A tryptophan on one of the target's helices lay at the heart of the binding site, where side chains from the binder's CDR loops and framework gathered around it. The target was a VapB-type antitoxin from Thermoprotei, possibly a single domain of it, and the binder was a 121-residue nanobody (VHH). All structures and effects described here are computed predictions, and none was checked by experiment.

Target sequence: MEPIKIKLSTGREVEINDDTVKILNKYVRTQMTLEELAKELGLNGWEEAYDLIKQVPAWIMWYPETIYKRS

Starting nanobody sequence: QVQLQESGGGVVGPGGSLRLACAFSGRTDGIFSVAWFRQTPGEERDFVAAIRWSDGDASYGDFVEGRFTITRDNAKNTVNLQMNFLKPEDTADYYCAAAVFDREGRLSSYWGQGTQVTVSS

Predicted complex (target, then binder):
Amino acid sequence: MEPIKIKLSTGREVEINDDTVKILNKYVRTQMTLEELAKELGLNGWEEAYDLIKQVPAWIMWYPETIYKRS
Amino acid sequence: QVQLQESGGGVVGPGGSLRLACAFSGRTDGIFSVAWFRQTPGEERDFVAAIRWSDGDASYGDFVEGRFTITRDNAKNTVNLQMNFLKPEDTADYYCAAAVFDREGRLSSYWGQGTQVTVSS
Repeated sequence: MEPIKIKLSTGREVEINDDTVKILNKYVRTQMTLEELAKELGLNGWEEAYDLIKQVPAWIMWYPETIYKRS
Repeated sequence: QVQLQESGGGVVGPGGSLRLACAFSGRTDGIFSVAWFRQTPGEERDFVAAIRWSDGDASYGDFVEGRFTITRDNAKNTVNLQMNFLKPEDTADYYCAAAVFDREGRLSSYWGQGTQVTVSS
């Protein structure tokens, strides 16, 4: 899977890799707030997390943990 | 709460077409993204397609191979899945799901009951 890089309006660049996908999938499946998502991703506050998820391709937010991690 | 209702499933021959619809009701003002999944008995749900609500950007599972198109209709509060060139392996229950923000910024998933698509050989 080719890594996707997303540049936030703050200038921060976030790489979407296997670990990031797991955290995003957890966000979709649980009752995490945007602030909690930001903490797990190492982002500056809920505003950066919101900016990130608005740019993430939709399939990444929805695809379950089984994407390529199972053989 | 958001409620989702799928429609448009049915039986079709190989190479045929079907158009699925997902209608939203209840609190729809926080919809972030909508997706279609499919499932056969005993299997995990497979990702079919998703659409980003803000700009309509669409993504598809690899098996789609350009045959399906997801679109949204803001006026009708619906999302559609146009399925063309259907194959027997596309036979499944198709579910729509919505990721919706609450007022506290939590993202919750809501699922429809499913609509059966059968492609008989």

Residues were numbered sequentially along each chain, without an antibody numbering scheme. In the starting model, the tryptophan, target W62, was surrounded by binder S33, A35, F37, F47, A50, A97 and A99, with S33 also forming a hydrogen bond to it. Binder R52 bonded to the backbone of target Q55 and V56, while CDR3 residues 105 to 109 ran along the target between Y27 and T33. Each design was made from the best design so far and compared with it.

L107M, in CDR3, ranked about level with the starting nanobody and was not kept. The leucine had rested against target Y27 and V28, whereas methionine touched only Y27. Another hydrophobic side chain thus seemed acceptable here, even without the V28 contact.

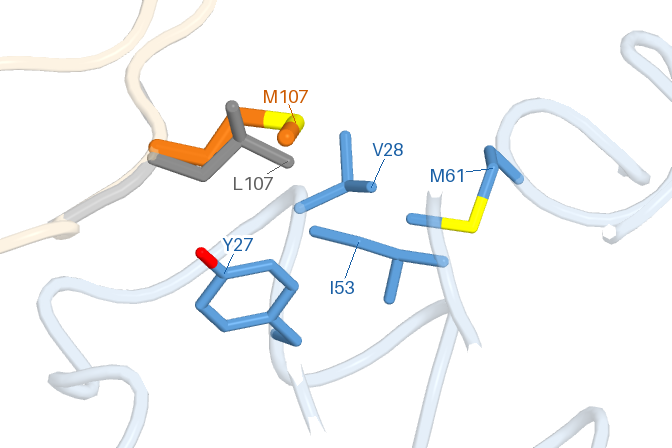
L107M near target Y27 and V28, with the old side chain in gray, the new one in orange and target residues in blue. Only one of the repeated predictions is pictured each time, with dashes for its possible hydrogen bonds; the text goes by what most predictions agree on, which may be fewer bonds.

A35W+G105M+L107W was predicted to impair binding. Previously, A35 in CDR1 had touched target W62, and in CDR3 the G105 backbone had bonded to target Y27 while L107 lay against Y27 and V28. The mutant could not be placed reliably on the target. Crowding by the larger side chains was plausible, but no single mutation could be blamed.

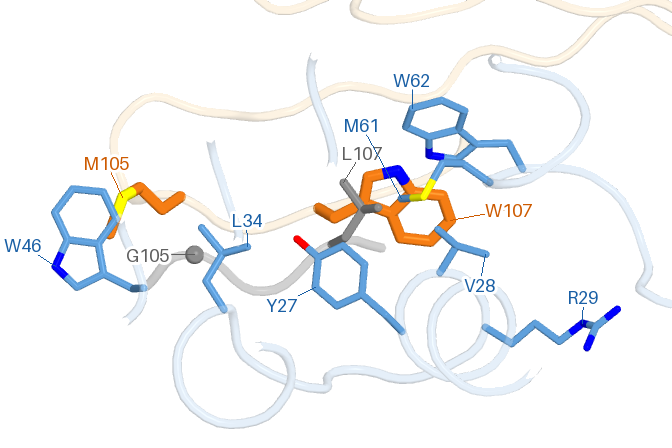
L107W and G105M with target Y27, V28, L34 and W46.

R52T+A97L+L107T also ranked lower, and its binding geometry was uncertain. Threonine in CDR2 was probably too short to replace the arginine's hydrogen bonds to target Q55 and V56. In CDR3, A97L added bulk beside target W62, and L107T left less hydrophobic surface for target Y27 and V28. Any of these could have contributed.

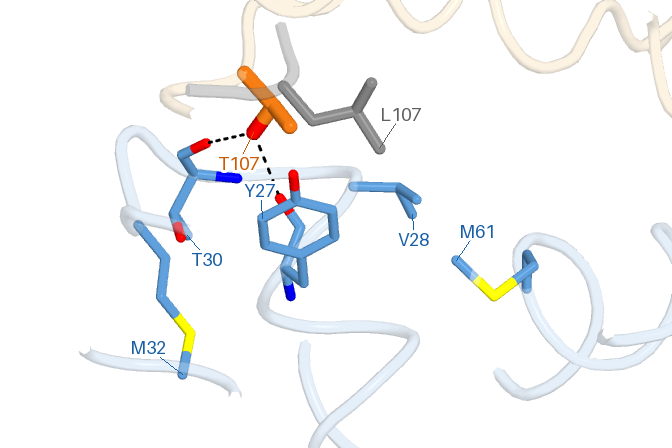
L107T with target Y27, V28, T30 and M32.

A35V, in CDR1, left predicted binding essentially unchanged and was not adopted. Valine met target W62 as alanine had. Binder F47 lost contact with target W62 and Y63, while binder R52 gained contact with target K54. There appeared to be room for a slightly larger residue beside the tryptophan, but no net benefit.

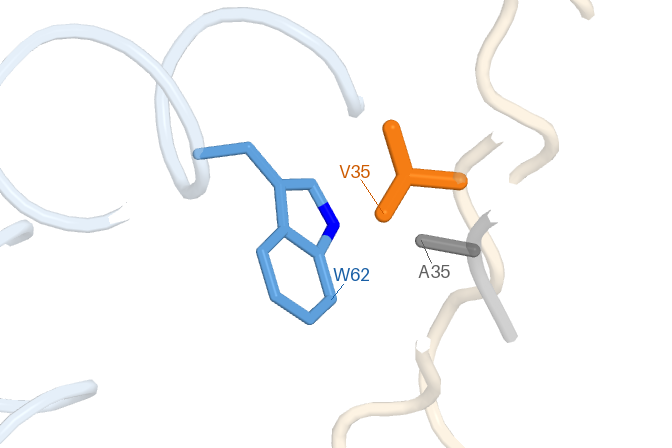
A35V beside target W62.

The CDR2 pair I51Y+S59D made no appreciable difference to the ranking, so the starting nanobody remained the best design so far. I51 had only grazed target A58, and tyrosine found no lasting partner. Aspartate preserved the serine's contact with target W59 and added hydrogen bonds to the backbone of A58 and W59. That gain may have been offset, since binder E44 now lay near the like-charged target E65 and binder A50 no longer touched target W62.

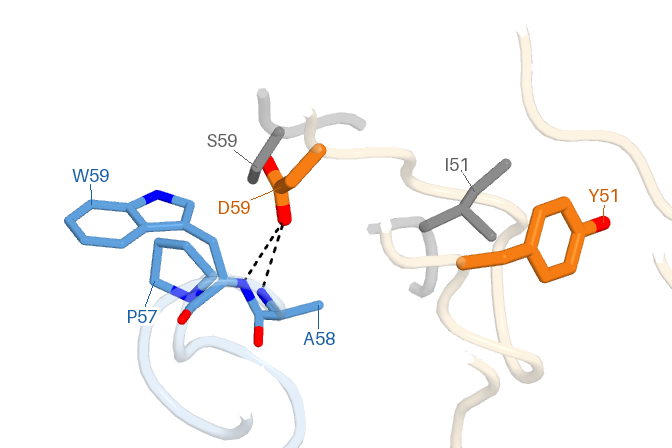
S59D and I51Y with target P57, A58 and W59.

With F32Y+S109Q, the modelled interaction became stronger, and both mutations were carried forward. In CDR1, F32 had lain against target I53, K54 and M61. Tyrosine kept I53 and M61 and formed a hydrogen bond to the I53 backbone. In CDR3, position 109 exchanged a hydrogen bond to the backbone of target V28 for packing against W62, presumably through glutamine's longer reach. Binder R52 also gained contact with target K54, while binder L107 lost target V28. Either mutation could have supplied the benefit.

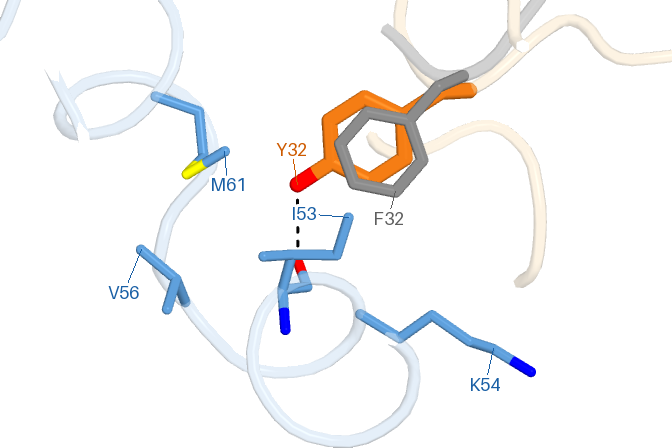
F32Y with target I53, K54, V56 and M61.

S33L+R52W+G105I was expected to reduce affinity sharply. All three original residues had made hydrogen bonds: S33 in CDR1 to target W62, R52 in CDR2 to the target backbone from K54 to V56, and G105 in CDR3, through its own backbone, to target Y27. Bulky hydrophobic replacements probably suited these polar contacts poorly, although no dependable model of the complex emerged to show how.

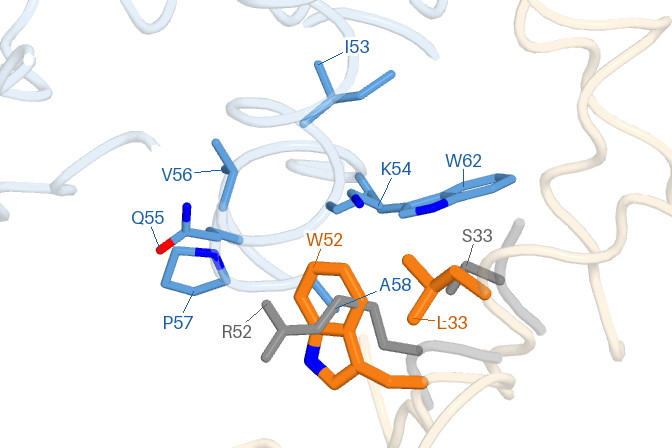
R52W and S33L with target K54, Q55, V56 and W62.

Y32F+V34A+F101M was predicted to improve binding and became the best design so far. The restored F32 lay against target I53 and K54, giving up the tyrosine's hydrogen bond and M61 contact. Position 34, also in CDR1, only brushed target W62 before and after. In CDR3, methionine retained the contact of F101 with target Y50 but not with I53. Further along that loop, E104 gained contact with target T33 and L107 regained target V28, so CDR3 may have settled more favorably. The individual contributions were unresolved, but the tyrosine hydroxyl was evidently dispensable in this combination.

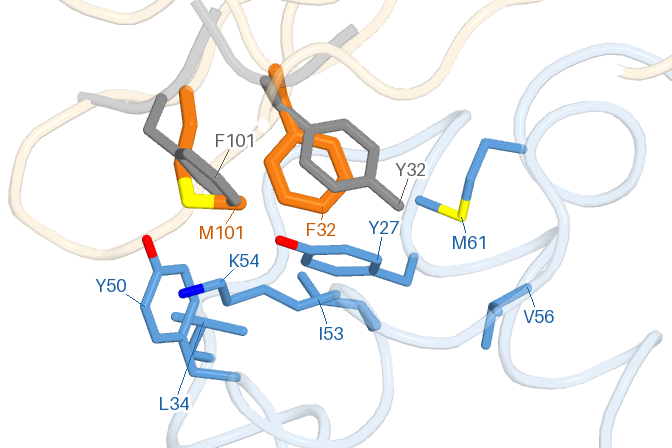
Y32F and F101M with target Y50, I53, K54 and M61.

F32L ranked about the same and was not retained. The smaller CDR1 side chain only skimmed target I53 and M61, where phenylalanine had packed against I53 and K54. Binder S33 and L107 gained contact with target M61, and binder M101 with target L34, while binder F47, A50 and R52 lost some of their interactions. These shifts may have roughly cancelled.

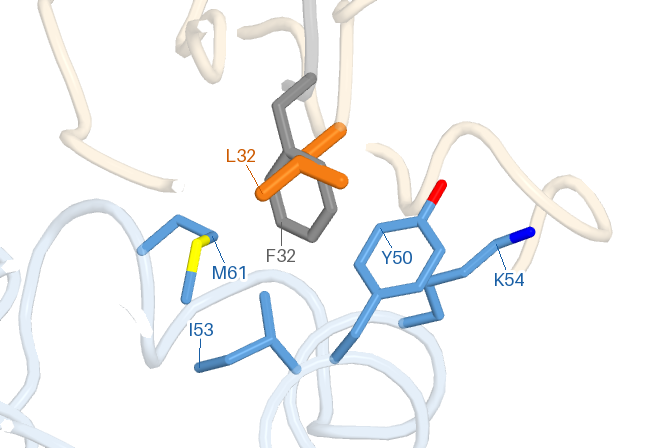
F32L with target I53, K54 and M61.

F32R+A97G+G105D was predicted to destabilize the complex substantially. Arginine in CDR1 abandoned target I53 and K54 and scarcely reached Y50. In CDR3, glycine lacked the methyl group that A97 had placed against target W62, while D105 kept the backbone bond to target Y27 and added contact with L34. Binder R52 also lost part of its hold on target K54 and Q55. Lost nonpolar packing and the new charges were both possible causes.

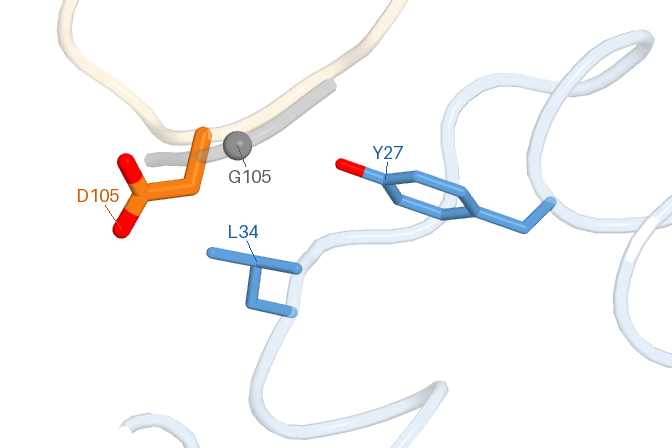
G105D with target Y27 and L34.

R106Y, in CDR3, weakened the modelled interaction. Arginine had lain along target Q31 and T33 and donated a hydrogen bond to the Q31 backbone. Tyrosine covered Q31, M32 and T33 but made no such bond. Nearby, binder E104 lost both its contact with target T33 and its main-chain hydrogen bond with target L34, and binder R52 no longer packed against target K54. New packing by binder F47, M101 and Q109 apparently did not compensate.

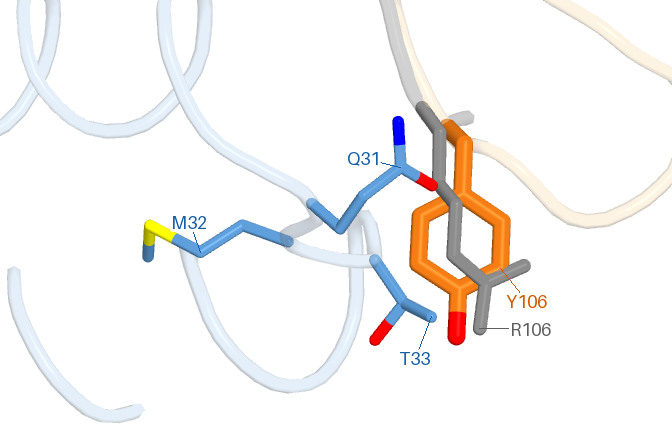
R106Y with target Q31, M32 and T33.

S33Y+A34F+G105Y ranked far lower. Aromatic rings replaced small residues at the CDR1 hydrogen bond to target W62, at the adjacent position that hardly touched it, and at the CDR3 backbone contact with target Y27. The rings may have been too large for these close approaches, but the bound arrangement was too uncertain to confirm this.

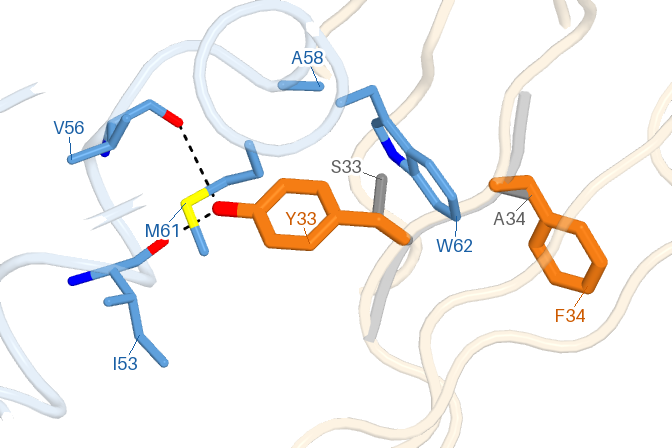
S33Y and A34F with target A58, M61 and W62.

For the CDR3 pair L107N+S108G, a large loss of affinity was predicted. Asparagine still touched target Y27 and V28 and even bonded to the V28 backbone, while glycine gave up only a marginal contact with target Q31. Elsewhere, some contacts formed, but binder F32 and R52 lost packing against target K54, as did binder E104 against target T33. The contacts did not readily explain so large an effect. A polar amide on a hydrophobic patch, or a loop loosened by glycine, might have been responsible.

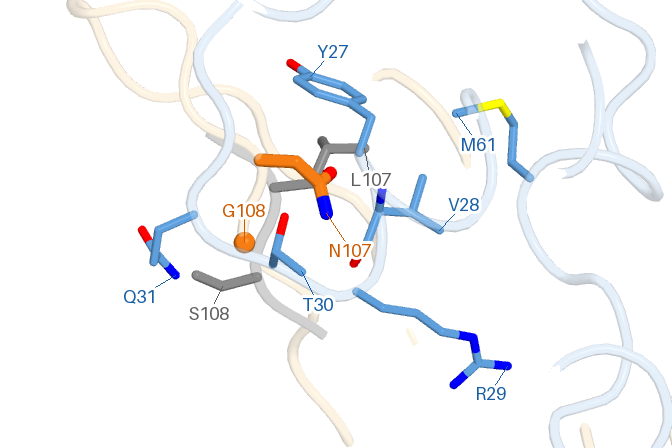
L107N and S108G with target Y27, V28 and Q31.

A99L, in CDR3, was expected to enhance affinity and was carried forward. Alanine had reached only target W62, whereas leucine spanned both W62 and M61. Binder F32 also gained contact with M61, although binder L107 lost target V28. This mutation was made alone, so the gain belonged to it, most likely because leucine filled the hydrophobic space beside the methionine and tryptophan more completely.

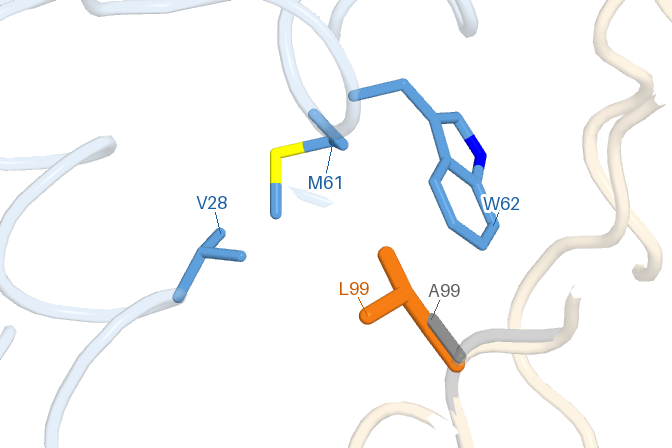
A99L with target V28, M61 and W62.

G105K was predicted to impair binding relative to the new best design so far. The CDR3 backbone still bonded to target Y27, and lysine added contacts with target L34 and W46. However, the neighboring binder E104 lost its packing against target T33 and its main-chain bond with L34. Glycine may have allowed a close fit of the loop that a side chain disturbed.

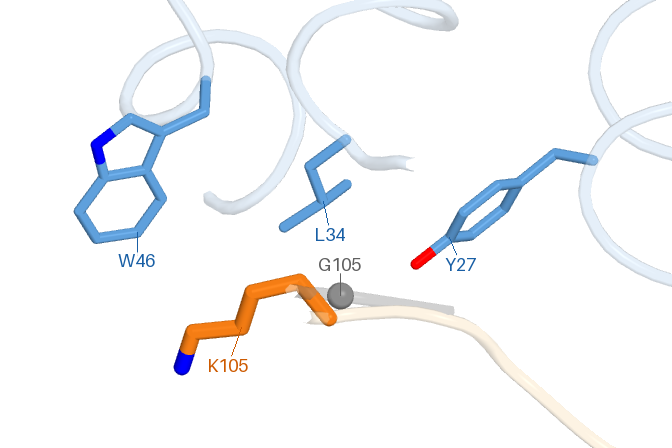
G105K with target Y27, L34 and W46.

R106Y, now made in the presence of L99, again ranked lower. Tyrosine once more gained contact with target M32 at the expense of the hydrogen bond to Q31, and binder E104 again lost its interactions with target T33 and L34. The repetition suggested that hydrogen bonds to this stretch of target backbone mattered more than additional packing.

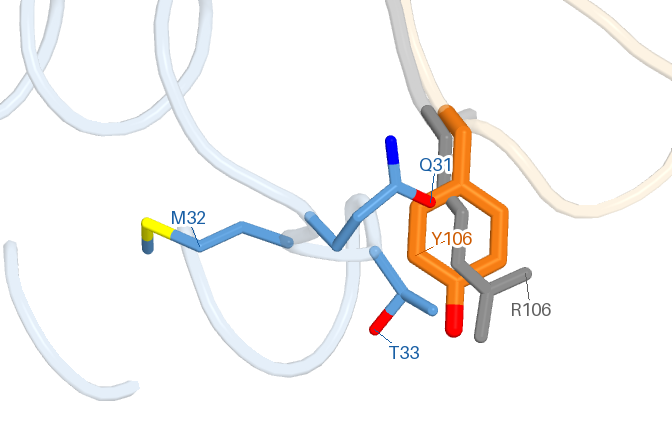
R106Y alongside target Q31, M32 and T33.

L107I had little effect on predicted affinity, and leucine was retained. Isoleucine kept the CDR3 contact with target Y27 and restored the one with V28. As with methionine earlier, hydrophobic character seemed to count for more than exact shape or contact with V28.

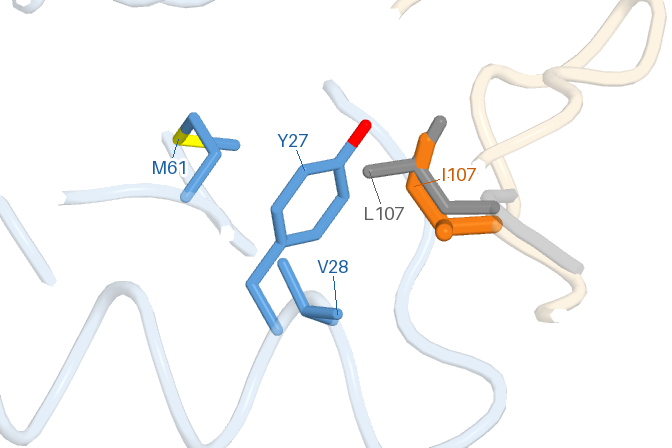
L107I with target Y27, V28 and M61.

With R52L+S59N+L99V, the modelled interaction became much weaker. In CDR2, leucine touched target A58 but could not reproduce the arginine's hydrogen bonds to the backbone of K54, Q55 and V56. Asparagine stayed against target W59, with its hydrogen bond moving from the backbone of W59 to that of A58. In CDR3, valine kept target W62 but fell short of M61. The losses at binder positions 52 and 99 were the likeliest causes, although neither was isolated.

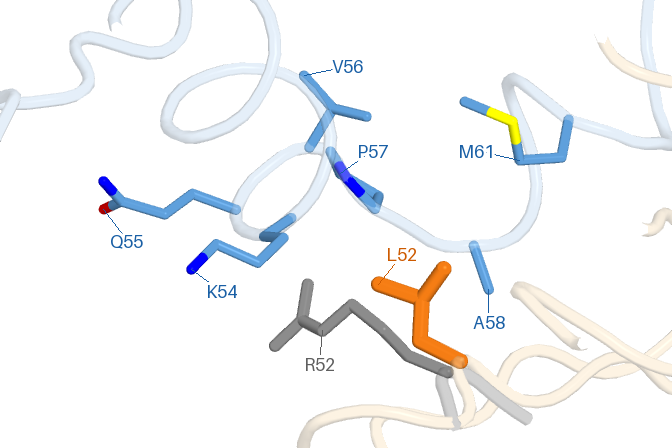
R52L with target K54, Q55, V56 and A58.

The best design overall was the one obtained on adding A99L. It carried V34A+A99L+F101M+S109Q, position 32 having returned to phenylalanine. It ranked far higher than the starting nanobody, and its interface was predicted with confidence.

Final nanobody sequence: QVQLQESGGGVVGPGGSLRLACAFSGRTDGIFSAAWFRQTPGEERDFVAAIRWSDGDASYGDFVEGRFTITRDNAKNTVNLQMNFLKPEDTADYYCAALVMDREGRLSQYWGQGTQVTVSS

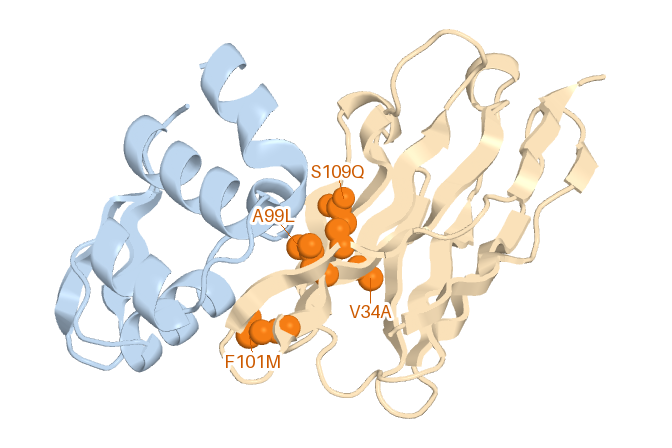
The whole final complex, with the target in pale blue, the binder in pale orange and side chains that differ from the start as orange spheres.

Taken together, the predictions favored a binder that enclosed target W62 with small residues at positions 33, 35, 50 and 97, including a hydrogen-bonding serine at 33, supported by F37 and Q109. A leucine at 99, long enough to reach target M61 as well, gave the clearest single gain. Around this core, hydrophobic side chains suited binder position 32 against target I53, 47 against W59 and Y63, 101 against Y50 and 107 against Y27, with some freedom of shape at 32 and 107. The exposed target backbone was best served by hydrogen bonds from arginines at binder positions 52 and 106 and from the E104 main chain, with glycine kept at 105.

The predictions disfavored tyrosine at 106 and lysine at 105, both of which added packing at the cost of hydrogen bonds to the target backbone. On the less direct evidence of combined mutations, they also argued against replacing R52, placing large side chains at 33 or 35, changing the size of A97, introducing a charge at 32, or making 107 polar.